# Side-chain swaps in an antibody Fv designed against NusB

The target is transcription antitermination protein NusB from Escherichia coli O81.

Target sequence: MKPAARRRARECAVQALYSWQLSQNDIADVEYQFLAEQDVKDVDVLYFRELLAGVATNTAYLDGLMKPYLSRLLEELGQVEKAVLRIALYELSKRSDVPYKVAINEAIELAKSFGAEDSHKFVNGVLDKAAPVIRPNKK

Starting Fv, numbered sequentially along each chain: VH: EVQLVQSGAEVKKPGESLKISCKGSGYNFTARSIGWVRQMPGKGLEWMGIIFPEKGATRYSPSFQGQVTISADKSITTAYLQWSSLKASDTAMYYCARPGKRFALDYWGQGTLVTVSS VL: DIVMTQTPLSSPVTLGQPASISCRSSQSLLSYYGYNGLSWLQQRPGQPPRLLIYDGSTRASGVPDRFSGSGAGTDFTLKISRVEAEDVGVYYCMQALESPPTFGGGTKVEIK

Computed backbone of the complex, before any changes:
Amino acid sequence: MKPAARRRARECAVQALYSWQLSQNDIADVEYQFLAEQDVKDVDVLYFRELLAGVATNTAYLDGLMKPYLSRLLEELGQVEKAVLRIALYELSKRSDVPYKVAINEAIELAKSFGAEDSHKFVNGVLDKAAPVIRPNKK
Amino acid sequence: EVQLVQSGAEVKKPGESLKISCKGSGYNFTARSIGWVRQMPGKGLEWMGIIFPEKGATRYSPSFQGQVTISADKSITTAYLQWSSLKASDTAMYYCARPGKRFALDYWGQGTLVTVSS
Amino acid sequence: DIVMTQTPLSSPVTLGQPASISCRSSQSLLSYYGYNGLSWLQQRPGQPPRLLIYDGSTRASGVPDRFSGSGAGTDFTLKISRVEAEDVGVYYCMQALESPPTFGGGTKVEIK
Repeated sequence: MKPAARRRARECAVQALYSWQLSQNDIADVEYQFLAEQDVKDVDVLYFRELLAGVATNTAYLDGLMKPYLSRLLEELGQVEKAVLRIALYELSKRSDVPYKVAINEAIELAKSFGAEDSHKFVNGVLDKAAPVIRPNKK
Repeated sequence: EVQLVQSGAEVKKPGESLKISCKGSGYNFTARSIGWVRQMPGKGLEWMGIIFPEKGATRYSPSFQGQVTISADKSITTAYLQWSSLKASDTAMYYCARPGKRFALDYWGQGTLVTVSS
Repeated sequence: DIVMTQTPLSSPVTLGQPASISCRSSQSLLSYYGYNGLSWLQQRPGQPPRLLIYDGSTRASGVPDRFSGSGAGTDFTLKISRVEAEDVGVYYCMQALESPPTFGGGTKVEIK
């Protein structure tokens, strides 16, 4: 699938994970509703599903990867920042086919597109510290 | 308690317009979608389409695309099913249903019988 | 669209005896999350449909334990262990793994 379709999948994943984090709904119900509601013809739907499943089934692990580098409590993070970091850490830790720089750059762009004015700086700061621990060879 | 209450039975002639309603209560209306299901006399269930009231997005089954209009009015927690020109083949029972967990249709309206005859 | 095929079309049953209804889908209903996107509905005469089973085997609230669902992937079964008079009606399977949701053709359960 083209890189643009994967970028669209990450954008969809941020929005779906935002909804999931705010609700008590199962991630599967959030996914179904998102795909039924949205126009996804330009989206790598399989990658979208993998991102949602990967984050939702590894949430404690992914949160553990970022916690040492947070300047505030995990529950104090904005929902967009939390979703973006969870996606990036999933890609860095579980998707060796996603290059190191791509996972980080895509996270920064998601934070710019969906987050508050300074969210991308926060996301970049966390990933600058966490990513080398996860992938010491930076590949 | 969650309830879906539909408008009453309709007797119409071919070519007339019709708008039937489904009022949801006992839950956050905009947080859940509403689907419409047709049951022709003596036949099974057919999915017609769905509305997501928060943004008003709709999705129709292919056989119903362009045949009906699904809409909602959030201010009175009501979804609608609408025909611009009824046909005799539109004679059926129409249900609204709310998807719940795993998109299971956990609540159903009582049904609206629409009869279209000369 | 996923095609849902139910058998039998009609199931006459002696009161107090078991009934079994089959549903087959044209593709697997197993989700990425490990559950099946299959539900069962009951429609008593003159009434709207009512949810009995979701996730293939989970009973909805208020549904008696004589109703059970089983199966996975493409093959699912609804069983009524001891049919009662109130169980007369038409039973539908429904998939909601993919949009649009689709229904089986229905199975009429009746007392003989």

All structures and binding changes described here are computed predictions, and none has been confirmed by measurement.

## 1. Heavy-chain Lys101Arg

The first step swaps heavy-chain Lys101, in CDR-H3, for arginine. The starting design serves as the template, the best design so far, but it cannot be placed reliably on NusB, so the lysine has no assignable contacts. The predicted effect of Lys101Arg on binding, judged against the template, is neutral. Placement remains uncertain, suggesting that reshaping this positive charge is not enough to settle the starting design on the target.

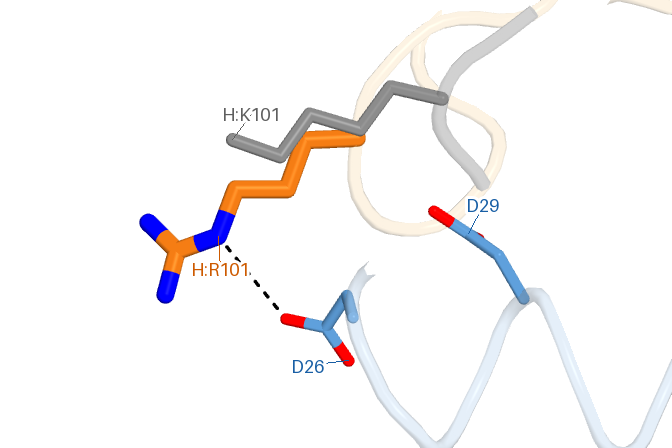
Heavy-chain Lys101Arg is shown with the old side chain in gray, the new one in orange, and target Asp26 and Asp29 in blue. The close-ups each come from a single predicted structure, whose polar contacts are dashed; the text counts only contacts that most of the models share.

## 2. Heavy-chain Arg102Asn and light-chain Ala96Phe

This step pairs heavy-chain Arg102Asn in CDR-H3 with light-chain Ala96Phe in CDR-L3. Neither original residue has a defined partner on the target. For this pair, predicted binding is steady at the same poor level. Removing a charge from one loop and adding an aromatic ring to the other yields no dependable interface, and the template is retained.

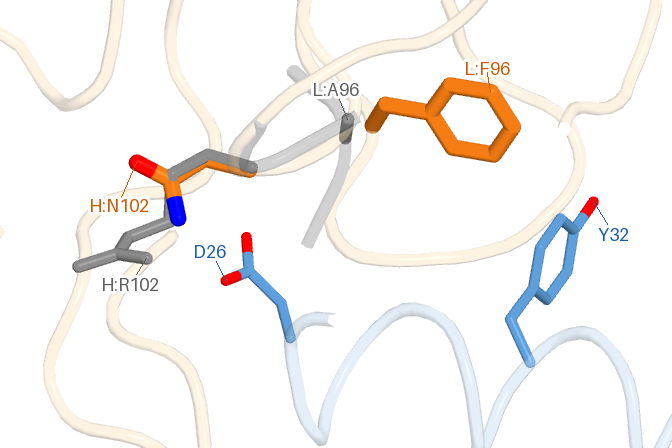
Heavy-chain Arg102Asn and light-chain Ala96Phe appear with target Asp26 and Tyr32, with the old binder laid onto the new pose.

## 3. Heavy-chain Phe103Asp and light-chain Tyr35Val

Two aromatic residues with undetermined contacts are replaced, through heavy-chain Phe103Asp in CDR-H3 and light-chain Tyr35Val in CDR-L1. Carrying both swaps, the binder is unchanged in predicted binding relative to the template. Neither the carboxylate nor the small branched side chain can be assigned a partner, and both rings stay. With a template this poor, a tie says little about whether the rings are dispensable.

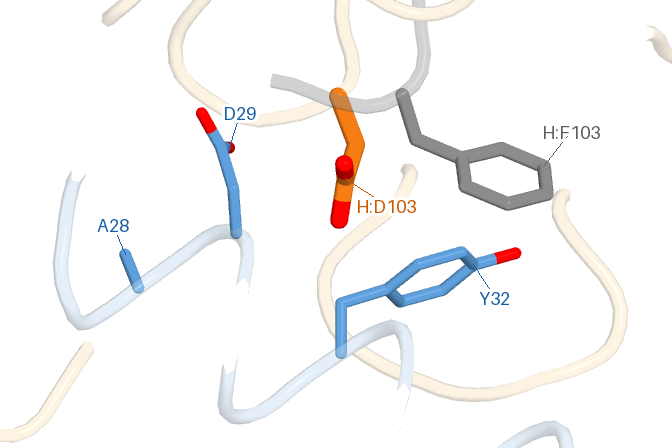
Heavy-chain Phe103Asp is shown with target Ala28, Asp29 and Tyr32.

## 4. Heavy-chain Arg102Asn and light-chain Ser99Val

Heavy-chain Arg102Asn is now combined with light-chain Ser99Val, which trades a hydroxyl in CDR-L3 for nonpolar bulk. What the original residues touch is unresolved. The computed effect on binding, judged against the template, is neutral. The Fv still lacks a settled position on NusB, and neither swap is kept.

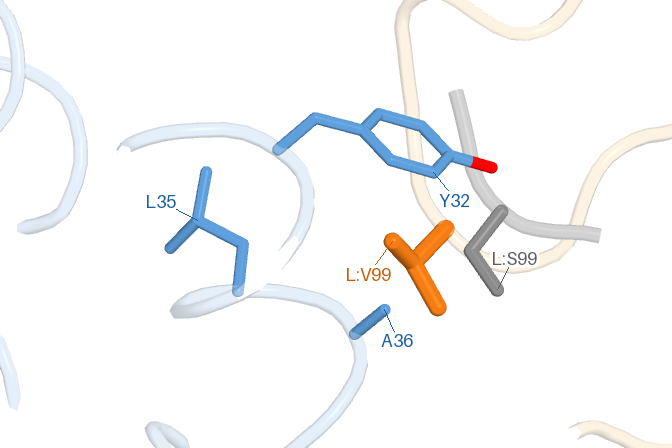
Light-chain Ser99Val is shown with target Tyr32, Leu35 and Ala36.

## 5. Heavy-chain Arg102Tyr and light-chain Glu98Ile

Heavy-chain Arg102Tyr and light-chain Glu98Ile, the latter in CDR-L3, replace two oppositely charged residues that have no established contacts. For these swaps, modelled binding to the target is steady. The added aromatic and aliphatic surface produces no trustworthy arrangement of the complex, so the template keeps both charges.

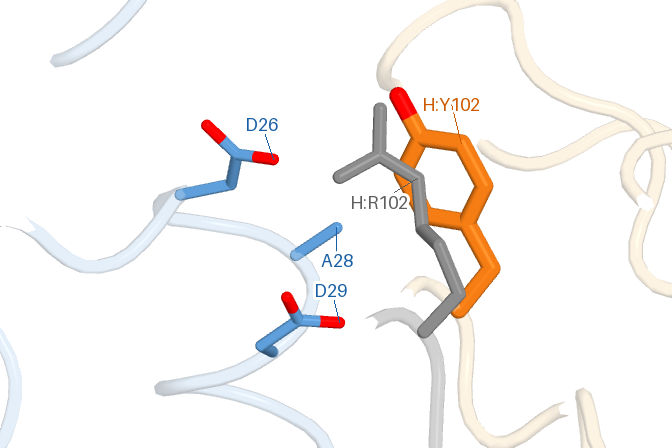
Heavy-chain Arg102Tyr is shown with target Asp26, Ala28 and Asp29.

## 6. Heavy-chain Arg59Asn and Lys101His

Heavy-chain Arg59Asn in CDR-H2 and Lys101His in CDR-H3 lower the positive charge at two positions whose partners are unknown. Carrying this pair, the binder is predicted to be unchanged in binding relative to the template. Its orientation stays too uncertain for a structural explanation, and the pair is set aside.

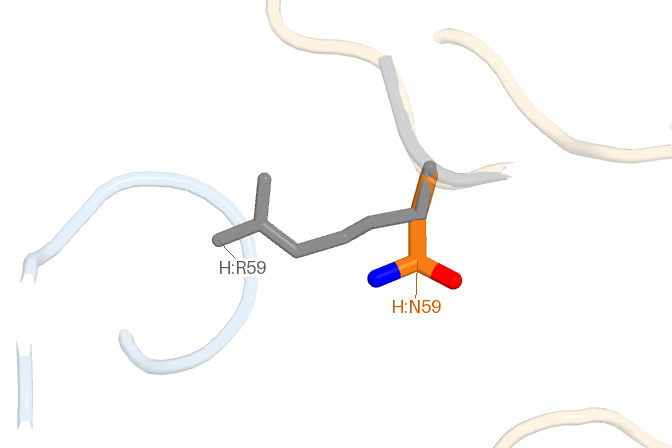
Heavy-chain Arg59Asn is shown with the old binder laid onto the new pose and no target residue near enough to draw.

## 7. Heavy-chain Arg102Gly

This swap removes the side chain of heavy-chain Arg102, which has no assignable contact in the template. The predicted effect of Arg102Gly on binding is neutral. Glycine generally gives a loop more freedom, but no reliable fit emerges here, and the arginine remains.

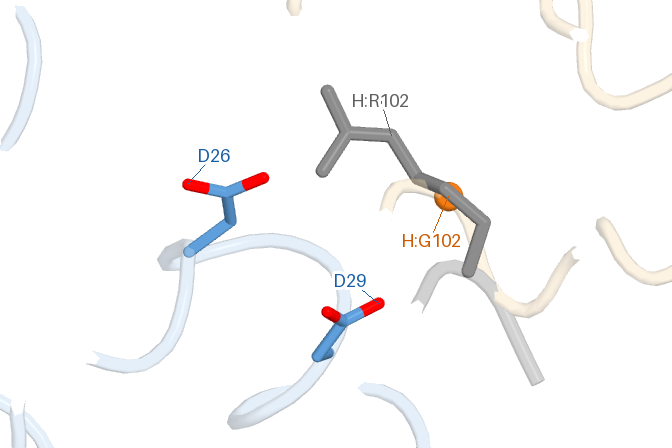
Heavy-chain Arg102Gly is shown with target Asp26 and Asp29.

## 8. Heavy-chain Arg102Tyr

Heavy-chain Arg102, its contacts still undefined, becomes tyrosine without the light-chain swap of step 5. For Arg102Tyr alone, computed binding is steady, and the template stands. Asparagine, glycine and tyrosine all leave the placement unresolved, which suggests that this arginine is not the sole obstacle.

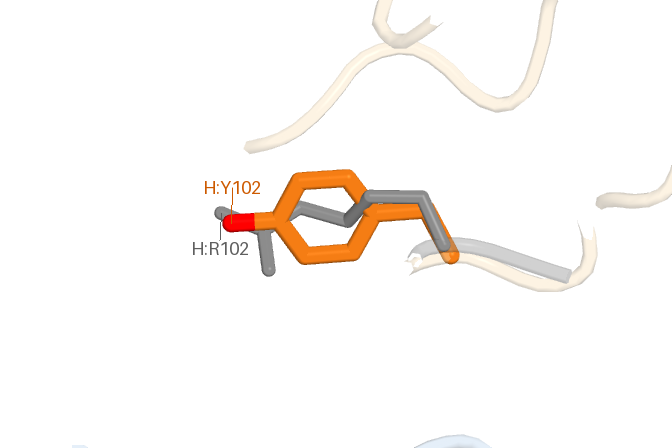
Heavy-chain Arg102Tyr is shown with the old binder superposed on the new pose and no target residue within drawing range.

## 9. Heavy-chain Arg59Tyr and Lys101Asn

Heavy-chain Arg59Tyr and Lys101Asn put a phenol and an amide in place of two basic groups with no identified partners. Carrying them, the binder is unchanged in predicted binding relative to the template. As in step 6, reducing the charge at these positions gives no credible interface, and the starting design remains the template.

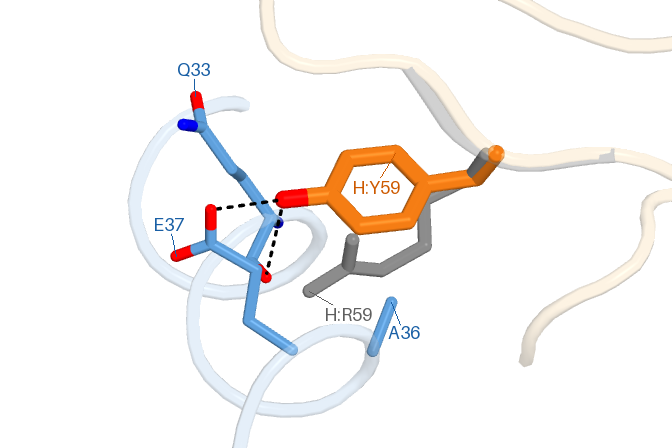
Heavy-chain Arg59Tyr appears with target Gln33, Ala36 and Glu37, with the old binder laid onto the new pose.

## 10. Light-chain Tyr32Leu

Light-chain Tyr32, a CDR-L1 residue with undetermined contacts, is swapped for leucine. The predicted effect of Tyr32Leu on binding, judged against the template, is an improvement.

The Fv now takes a defined position, with light-chain Leu32 resting against Arg49 and Ala53 of the target. These residues lie one helical turn apart, where the aliphatic stem of the arginine and the methyl group of the alanine can offer a small nonpolar patch. Leucine plausibly fits this patch better than the longer, hydroxyl-tipped tyrosine. This design becomes the template.

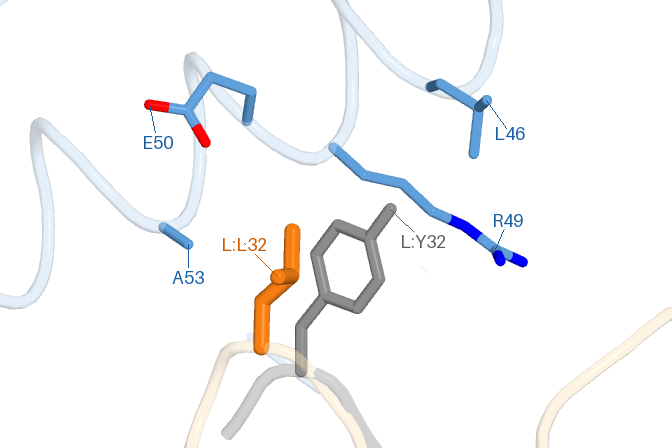
Light-chain Tyr32Leu is shown with target Leu46, Arg49, Glu50 and Ala53.

## 11. Heavy-chain Lys101Arg

The swap from step 1 is applied to the new template, in which heavy-chain Lys101 only grazes target Asp26 and Asp29. For Lys101Arg, predicted binding to the target is higher.

Heavy-chain Arg101 lies against Asp26, in a target loop, and forms a salt bridge with it. Both side chains are positive, so the advantage probably comes from the reach and flat shape of the guanidinium group. The same swap is neutral in step 1, which suggests that it helps only once the Fv has a defined position. It joins light-chain Tyr32Leu in the template.

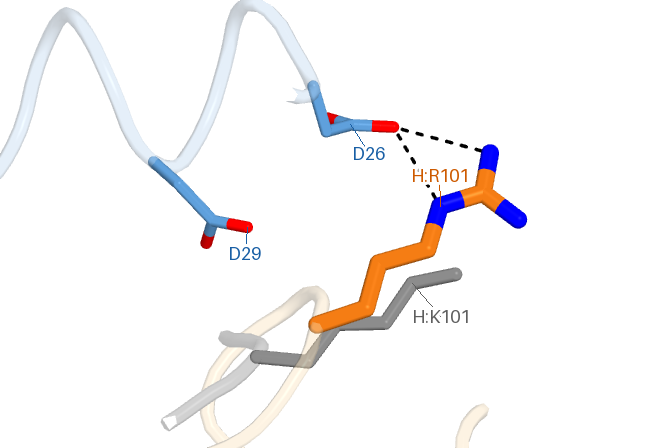
Heavy-chain Lys101Arg is shown with target Asp26 and Asp29.

## 12. Heavy-chain Phe103Tyr and light-chain Tyr35Phe

Heavy-chain Phe103Tyr adds a hydroxyl to a ring that sits against target Tyr32, while light-chain Tyr35Phe removes one from a residue that contacts target Ala28. Carrying both, the binder is severely impaired in predicted binding relative to the template.

The Fv can no longer be placed reliably, so there are no new contacts to explain the loss. The added hydroxyl might crowd the interface, or the deleted one might support the local structure, but the two swaps are not tested separately. Neither is kept.

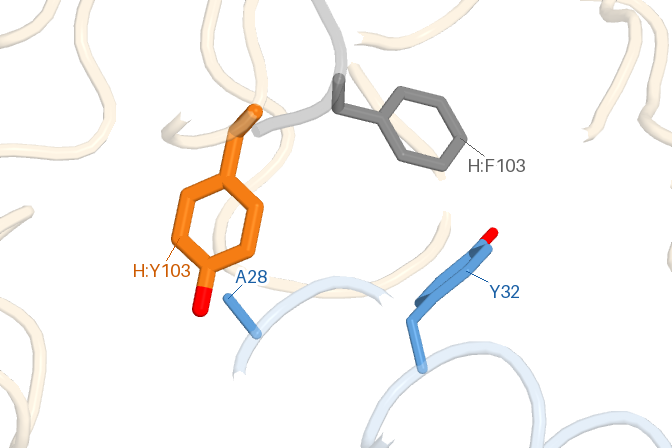
Heavy-chain Phe103Tyr is shown with target Ala28 and Tyr32.

## 13. Light-chain Leu97Tyr

Light-chain Leu97, in CDR-L3, makes marginal contact with target Arg49 and is swapped for tyrosine. The predicted effect of Leu97Tyr on binding, judged against the template, is roughly neutral.

The new residue makes a backbone hydrogen bond with target Arg49, and contacts shift elsewhere. Heavy-chain Phe52 leaves target Tyr32 and Gln33 and meets Glu37. Heavy-chain Ala57 loses its contact with that glutamate, while heavy-chain Arg59 settles against it and hydrogen-bonds to its backbone. The gains and losses may simply cancel, and the template keeps leucine.

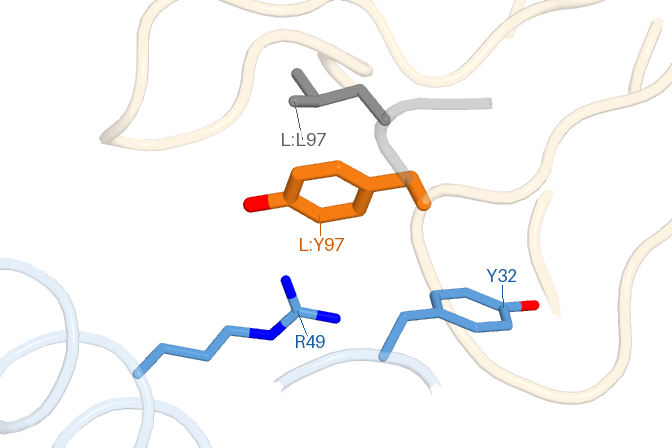
Light-chain Leu97Tyr is shown with target Tyr32 and Arg49.

## 14. Heavy-chain Arg32Lys and light-chain Pro101Glu

This step combines heavy-chain Arg32Lys in CDR-H1 with light-chain Pro101Glu in CDR-L3. The arginine has no persistent contact with NusB, and the proline only brushes target Tyr32. For this pair, predicted binding to the target is much higher.

Light-chain Glu101 lies against target Tyr32 and hydrogen-bonds to it, and heavy-chain Ile50 gains contact with the same tyrosine. Heavy-chain Lys32, like the arginine, has no lasting partner on the target. A carboxylate is a good acceptor for a phenolic hydroxyl, so closer engagement of target Tyr32 is a plausible explanation. Neither swap is tested alone, however, and the gain belongs to the pair. Both enter the template.

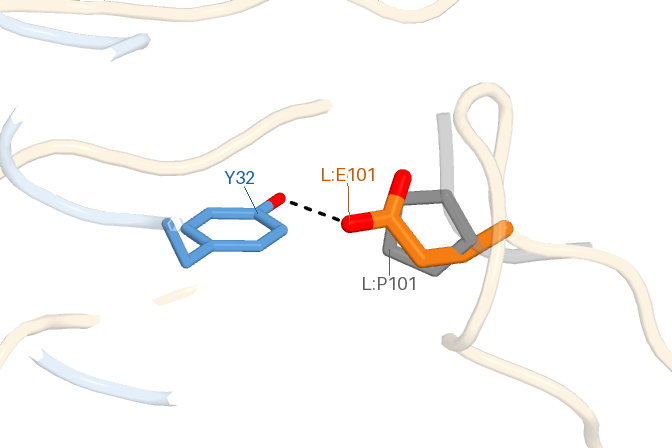
Light-chain Pro101Glu is shown with target Tyr32.

## 15. Heavy-chain Arg101Lys

Heavy-chain Arg101, which rests against target Asp26 and forms a salt bridge with it, is returned to lysine. Carrying Arg101Lys, the binder is strongly impaired in predicted binding relative to the template.

The lysine preserves both the contact and the salt bridge, so charge pairing alone does not explain the preference for arginine. The losses appear elsewhere: heavy-chain Arg102 no longer fits closely against target Asp26, and light-chain Leu32 loses its contact with target Arg49. Arginine at heavy-chain position 101 may therefore help hold the Fv in an orientation that supports these other contacts. The template keeps it.

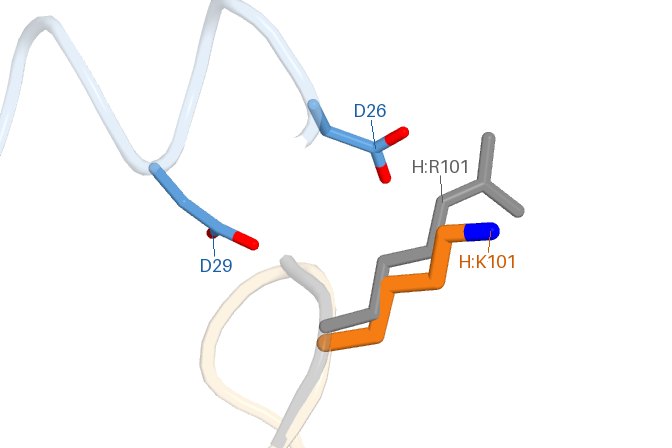
Heavy-chain Arg101Lys is shown with target Asp26 and Asp29.

## Final design and predicted preferences of NusB

The best design is the template from step 14, which carries heavy-chain Arg32Lys and Lys101Arg with light-chain Tyr32Leu and Pro101Glu. Its predicted binding is far better than that of the starting design, and its interface is modelled with confidence.

Final Fv: VH: EVQLVQSGAEVKKPGESLKISCKGSGYNFTAKSIGWVRQMPGKGLEWMGIIFPEKGATRYSPSFQGQVTISADKSITTAYLQWSSLKASDTAMYYCARPGRRFALDYWGQGTLVTVSS VL: DIVMTQTPLSSPVTLGQPASISCRSSQSLLSLYGYNGLSWLQQRPGQPPRLLIYDGSTRASGVPDRFSGSGAGTDFTLKISRVEAEDVGVYYCMQALESPETFGGGTKVEIK

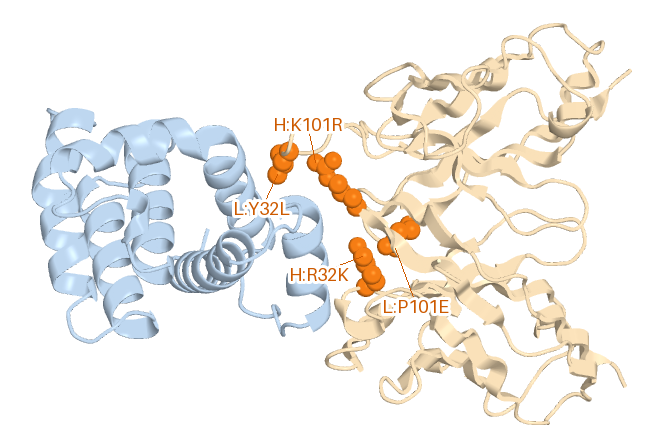
The whole final complex is shown with the target in pale blue, the binder in pale orange, and the side chains that differ from the start as orange spheres.

The predictions favor a binder that surrounds target Tyr32, on a mostly helical site, with nonpolar side chains and a hydrogen-bond acceptor. Heavy-chain Ile50, Phe52 and Phe103 supply the nonpolar surface, and light-chain Glu101 supplies the hydrogen bond. Heavy-chain Phe52 also covers target Gln33 and Ala36, while heavy-chain Ala57 meets target Glu37.

Opposite target Asp26, they favor positive charge, and specifically arginine over lysine at heavy-chain position 101. Heavy-chain Arg102 also forms a salt bridge with that aspartate and makes a backbone hydrogen bond with target Asp29.

At target Arg49 and Ala53, they favor leucine over tyrosine at light-chain position 32, with light-chain Glu98 pairing with the charge of the arginine. Nearby, light-chain Tyr33 lies against target Ile27, Ala28 and Ala53 and hydrogen-bonds to target Glu31, and light-chain Tyr35 contacts target Ala28. The roles of most of these supporting residues are inferred from the modelled complex and are not isolated by swaps.

The predictions disfavor lysine at heavy-chain position 101 and the combination of heavy-chain Phe103Tyr with light-chain Tyr35Phe, conservative as these swaps look. They also offer no clear gain from a ring at light-chain position 97, where new contacts come at the expense of existing ones.